# A helical minibinder on a lipocalin-like surface

The surface we are looking at is a stretch of beta strands, with exposed aromatic and aliphatic side chains, bordered by loops and charged residues. It belongs to a lipocalin-like domain-containing protein from Capnocytophaga canimorsus, and a 64-residue minibinder covers it with two helices.

Here is the target: MKRKVIKLFLPLGLLLFLSSCSPKITGTWQVSRYETYTPEKQGVILSNIGTIKLDRDGSGEQHLTYSIFGVTHDEKSPLSWKRKGRRVVIGGNYSEFARTWKITQSKRKTQKWETSEGERIQKLELKR

And here is the starting binder: SPKEEVRQANRRDLLDLLITLDAILNLVRDSGGKLSKKEQKTYDRRADKAADFLADLIARALAQ

Modelled complex:
Amino acid sequence: MKRKVIKLFLPLGLLLFLSSCSPKITGTWQVSRYETYTPEKQGVILSNIGTIKLDRDGSGEQHLTYSIFGVTHDEKSPLSWKRKGRRVVIGGNYSEFARTWKITQSKRKTQKWETSEGERIQKLELKR
Amino acid sequence: SPKEEVRQANRRDLLDLLITLDAILNLVRDSGGKLSKKEQKTYDRRADKAADFLADLIARALAQ
Repeated sequence: MKRKVIKLFLPLGLLLFLSSCSPKITGTWQVSRYETYTPEKQGVILSNIGTIKLDRDGSGEQHLTYSIFGVTHDEKSPLSWKRKGRRVVIGGNYSEFARTWKITQSKRKTQKWETSEGERIQKLELKR
Repeated sequence: SPKEEVRQANRRDLLDLLITLDAILNLVRDSGGKLSKKEQKTYDRRADKAADFLADLIARALAQ
């Protein structure tokens, strides 16, 4: 009796552990939207400005490709990243996205991040 | 590091400045050079933000 009850709890405990998951954010993401503004009004938006690659070892790369005033900008820069819960910390000497982000939406094919503090509010939308 | 933080801030502020200037240019172009009352307020707000980004870039450069 007691050994059968223990045997039932072990598989249940393992199932509960395995059922705890969230979408992985590793991989290559299109930067479909970047928004910068003050809190008073919706800010300015740039769409489809390149990619961010997040590698499993905490390294990554951004590849910004956009055109402003008819001049094409095309630059790759290394970045680093670390996720803790609903926060992602981006680093890198030459990364425009180097700051702490709050994940506001996390789906298999969509990530929405926003800065949560400071005077400059920024939002990212990533798709794959 | 403080130098790393300056570089990151410069990259961020340069991107934000360029986007804001592009938005100002498109606003003026799309309006045909005659801004409505709402468009004038938008222009003024974007110009203020561009000035803030530029001021921060200059201040960092002078502190180096």

Every structure and outcome that follows is a model's prediction, with no experiment behind it. Each design makes one binder mutation in the current lead, the best design so far, and is compared with it.

## I19L

We begin in helix 1, where I19 rests against target Y34, V44 and L46. With leucine here, predicted affinity is far lower, and the model cannot place the binder reliably. Both residues are hydrophobic, so the fit probably depends on isoleucine's shape.

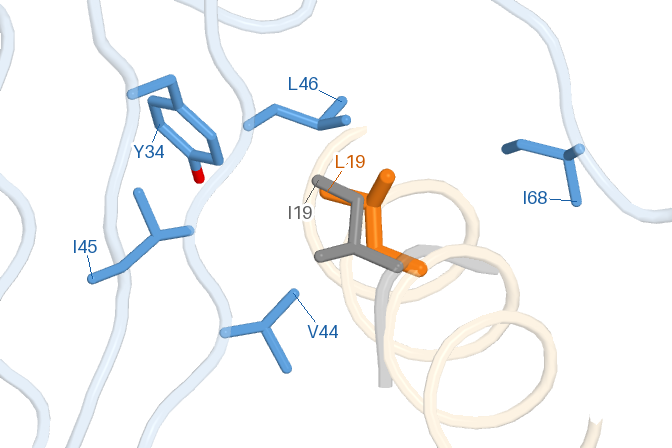
I19L beside target Y34, V44 and L46, with the old side chain gray, the new one orange and target residues blue. Only one of the repeated predictions is pictured each time, with dashes for its possible hydrogen bonds; the text follows the consensus of the predictions, so the two can differ.

## R60F

R60, in helix 2, has no lasting contact with the target. The phenylalanine design is far less likely to bind, by the model. No dependable binding arrangement emerges, and the contacts do not explain why.

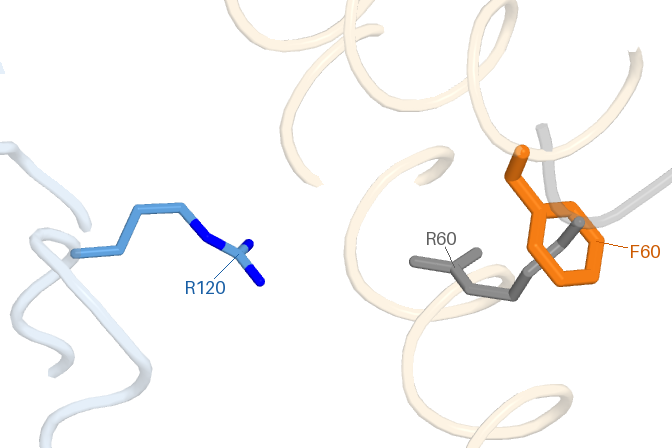
R60F, shown with target R120.

## R7Q

In helix 1, R7 lies against target loop residues N93 and Y94. Glutamine leaves predicted affinity about the same. It touches both residues too, suggesting that the charge is dispensable.

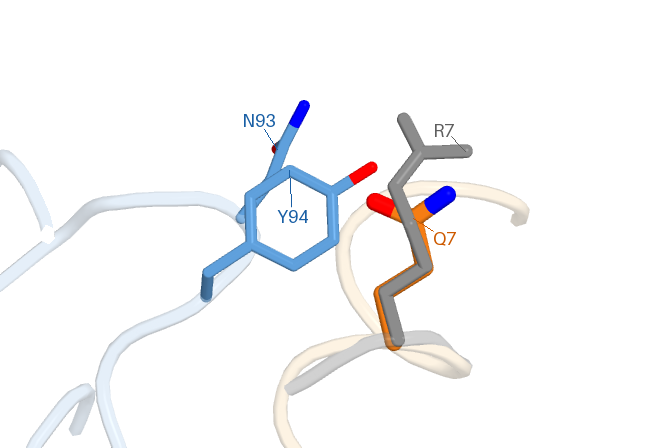
R7Q beside target N93 and Y94.

## K49L

Over in helix 2, K49 leans on target Y37. Leucine is predicted to boost binding, and this design becomes the current lead. L49 keeps that contact and adds target K41, perhaps because a neutral side chain suits a spot between a ring and a positive charge.

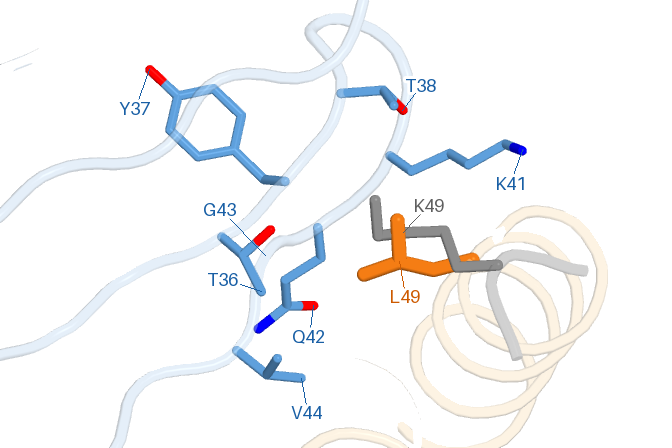
K49L among target T36, Y37, K41 and Q42.

## D22P

D22, in helix 1, touches target I68. The proline design is predicted to bind far worse, and its placement becomes uncertain. Proline lacks the backbone hydrogen that a helix uses for bonding, so it likely distorts this segment.

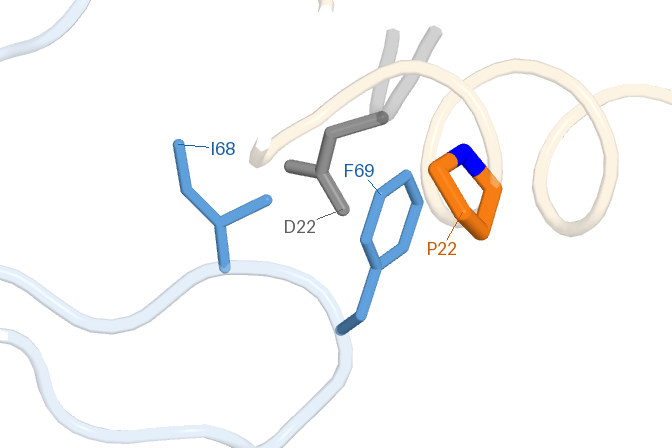
D22P laid onto the earlier design's pose, near target I68 and F69.

## L49E

Back in helix 2, L49 contacts target Y37 and K41. With glutamate, predicted affinity is far lower. E49 only grazes target K41 and Q42 and loses the tyrosine. Both charged residues trail leucine here, which suggests a preference for hydrophobic packing.

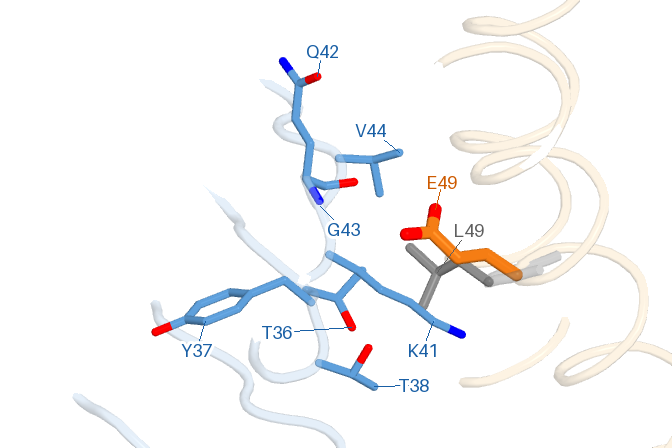
L49E among target Y37, K41 and Q42.

## D22I

Now D22, which meets target I68, becomes isoleucine. By the model, this design is far less likely to bind. The local contact survives, while binder R12 loses target Q122 and other packing shifts. Aspartate may help position helix 1, but the contacts give no clear explanation.

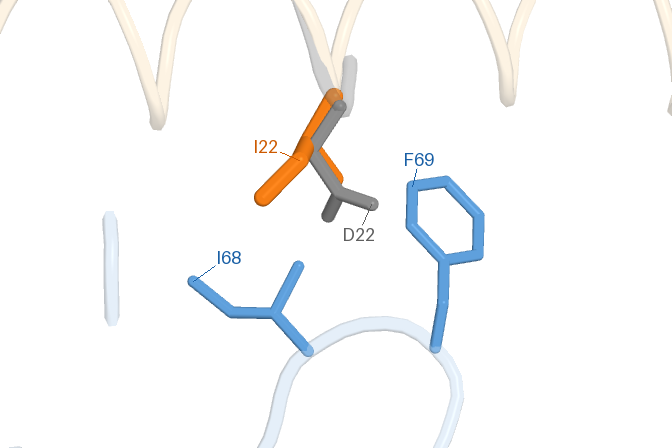
D22I beside target I68 and F69.

## D56E

D56, in helix 2, forms a salt bridge with target R120. Lengthening it to glutamate makes little difference to predicted binding. E56 hardly reaches that arginine, so the bridge seems to contribute little.

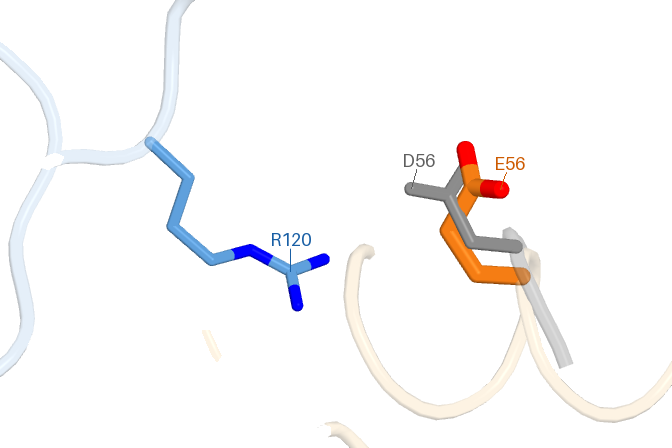
D56E with target R120.

## R7M

In the current lead, R7 touches target N93 and Y94, hydrogen bonding to the former. The methionine design is predicted to bind about equally well. Both contacts persist without the hydrogen bond, which therefore looks optional.

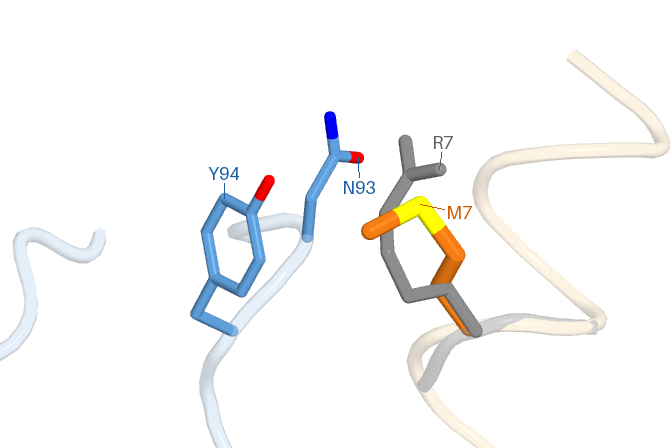
R7M next to target N93 and Y94.

## L15F

L15 sits midway along helix 1, against target Y66 and E96. With phenylalanine, predicted affinity is far higher, and the current lead now carries L15F and K49L. F15 keeps both contacts and also reaches target Y34, so its larger ring plausibly fills the space between the tyrosines. Farther along, binder D22 gains a hydrogen bond to the backbone of target F69.

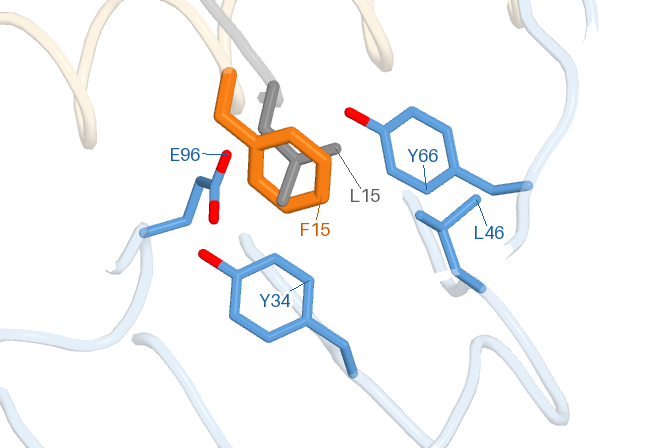
L15F among target Y34, L46, Y66 and E96.

## I19Y

One helical turn away, I19 now contacts target Y34, T36, V44 and L46. Tyrosine here is predicted to diminish binding. Y19 trades target T36 for I68, and binder D16 also loses its packing against target T36. Taken with the leucine result, this suggests a site that selects for shape more than bulk.

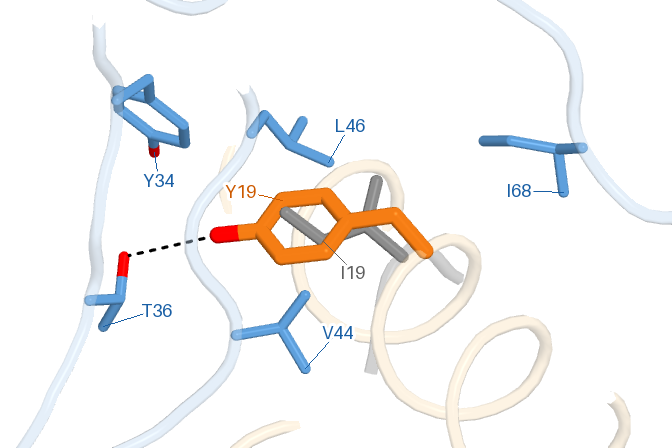
I19Y among target Y34, T36, V44, L46 and I68.

## T42I

Binder T42, in helix 2, hydrogen bonds to target Q42. With isoleucine, predicted affinity is essentially unchanged. The two residues still touch without the bond, so the hydroxyl appears unnecessary.

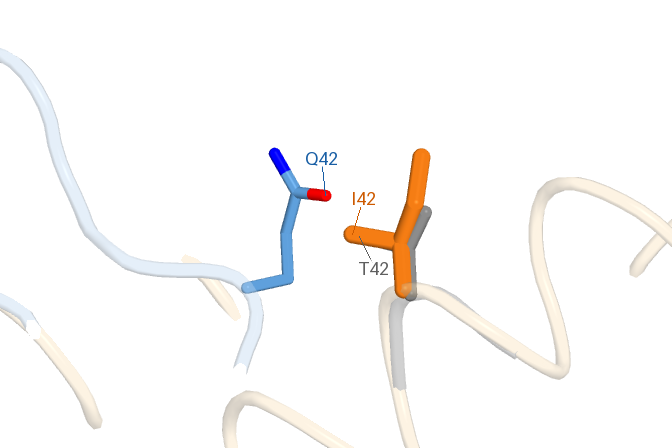
Binder T42I beside target Q42.

## R45D

R45, also in helix 2, lies against target K41 and Q42. Reversing its charge with aspartate makes the design more likely to bind, by the model, and R45D joins the current lead. D45 keeps both contacts and hydrogen bonds to the backbone of target Q42, while binder D48 gains a salt bridge with target K41. Removing a positive charge beside that lysine probably helps.

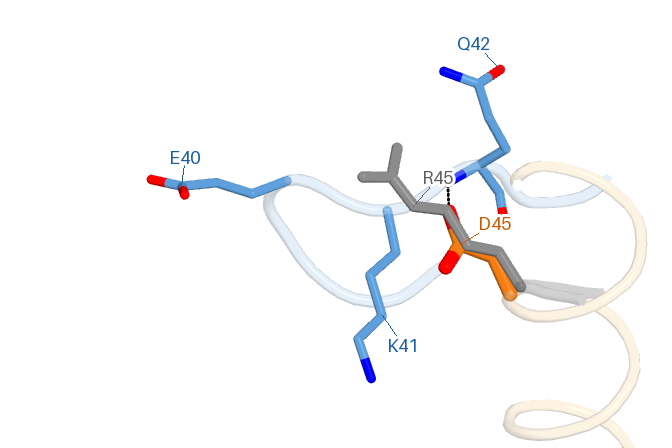
R45D near target E40, K41 and Q42.

## K41H

The binder's own K41, in helix 2, just brushes target E40 and K41. Histidine leaves predicted binding about where it was. It makes no persistent contact, consistent with a peripheral position.

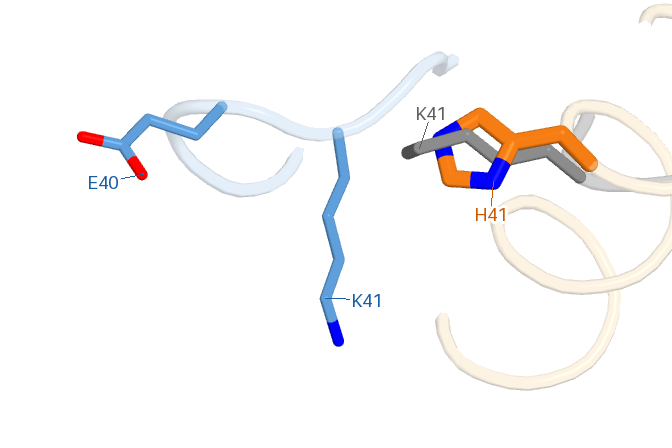
Binder K41H with target E40 and K41.

## L18G

L18, in helix 1, rests on target I68. Cut back to glycine, it gives a design about as likely to bind, by the model. G18 only skims target I68 and F69, but binder I19 now reaches target I68 and may compensate.

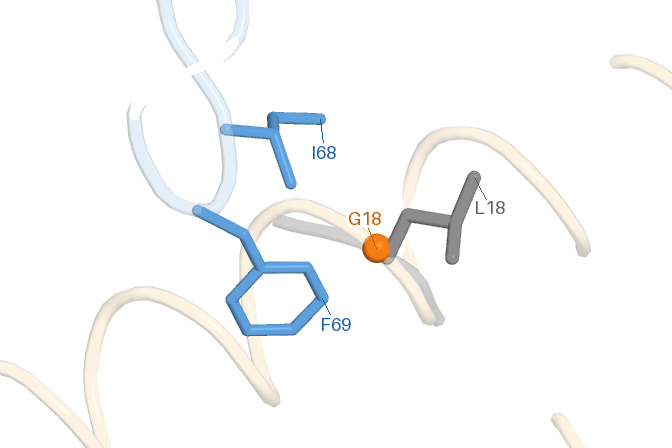
L18G near target I68 and F69.

## Q8P

Q8, in helix 1, touches target G92 and A98 and hydrogen bonds to the glycine's backbone. With proline, the design is predicted to bind worse. P8 has no stable target contact, so the cost likely reflects a lost anchor, a strained helix, or both.

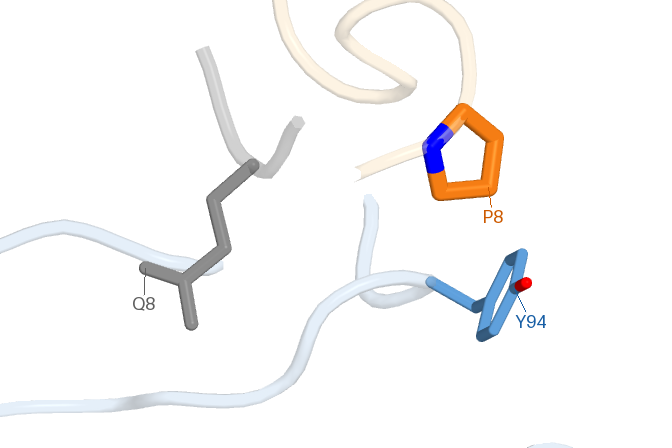
Q8P with target Y94, the old binder laid onto the new pose.

## D45P

D45 contacts target K41 and Q42, with a hydrogen bond to the latter's backbone. Predicted affinity is lower with proline. P45 touches both residues but cannot make that bond, and binder L49 loses target T36. The missing bond and a disturbed helix could each contribute.

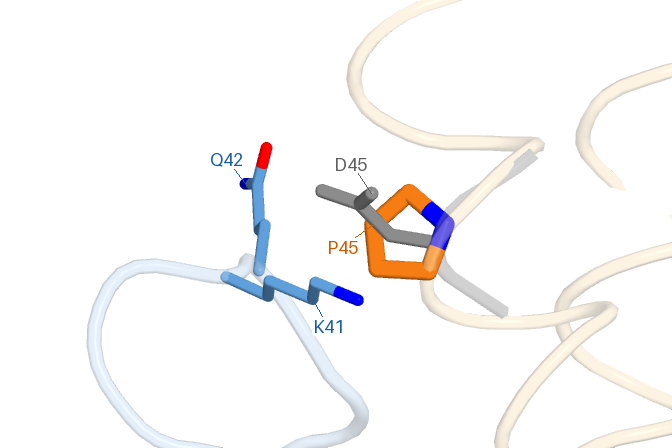
D45P beside target K41 and Q42.

## E4L

Near the start of helix 1, E4 makes only glancing contact with target N93. Leucine has little effect on predicted affinity. It settles against that asparagine, and binder R12 gains a salt bridge with target E117, but binder Q8 loses packing against target G92. These shifts may offset one another.

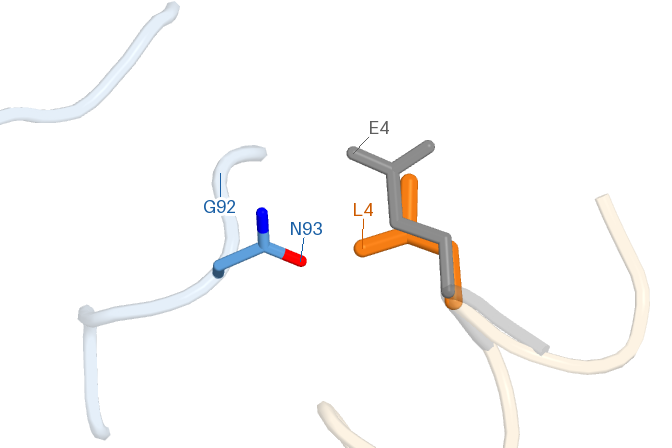
E4L near target G92 and N93.

## D52Q

D52, in helix 2, sits against target R120. The glutamine design is predicted to bind about as well as the current lead. Q52 adds a hydrogen bond to that arginine, perhaps just making up for the lost negative charge.

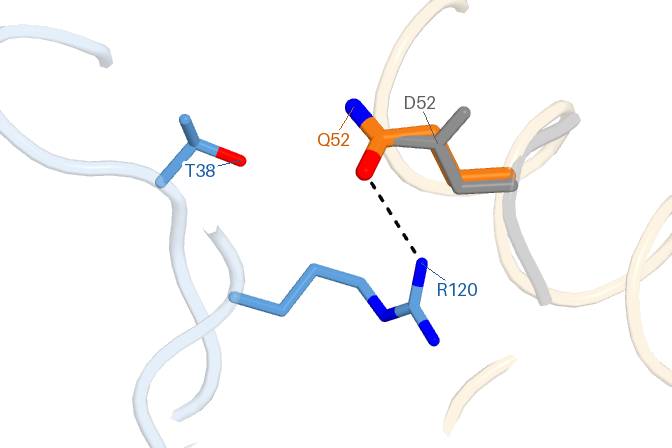
D52Q with target T38 and R120.

## L15F, R45D and K49L together

The best design overall carries these three mutations and is predicted to bind far better than the start.

Its sequence is: SPKEEVRQANRRDLFDLLITLDAILNLVRDSGGKLSKKEQKTYDDRADLAADFLADLIARALAQ

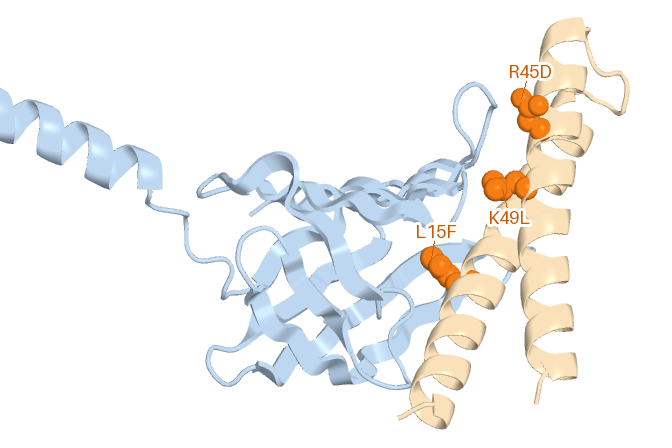
The whole final complex, with the target pale blue, the binder pale orange and side chains that differ from the start as orange spheres.

So what does this target want? On helix 1, the predictions favor phenylalanine at binder position 15, between target Y34 and Y66, and isoleucine at 19, against target Y34, V44 and L46. They also favor keeping binder Q8 and D22, which hydrogen bond to target loop backbones, although Q8 is compared only with proline. On helix 2, they favor hydrophobic leucine at 49, against target Y37, and aspartate at 45, beside target K41 and Q42.

Binder positions 4, 7, 18, 41, 42, 52 and 56 tolerate the mutations tried, with no clear predicted gain. The predictions argue against proline at 8, 22 or 45, a charge at 49, leucine or tyrosine at 19, and isoleucine at 22 or phenylalanine at 60. They favor hydrophobic side chains where the shape fits, flanked by polar ones that meet the target's loops.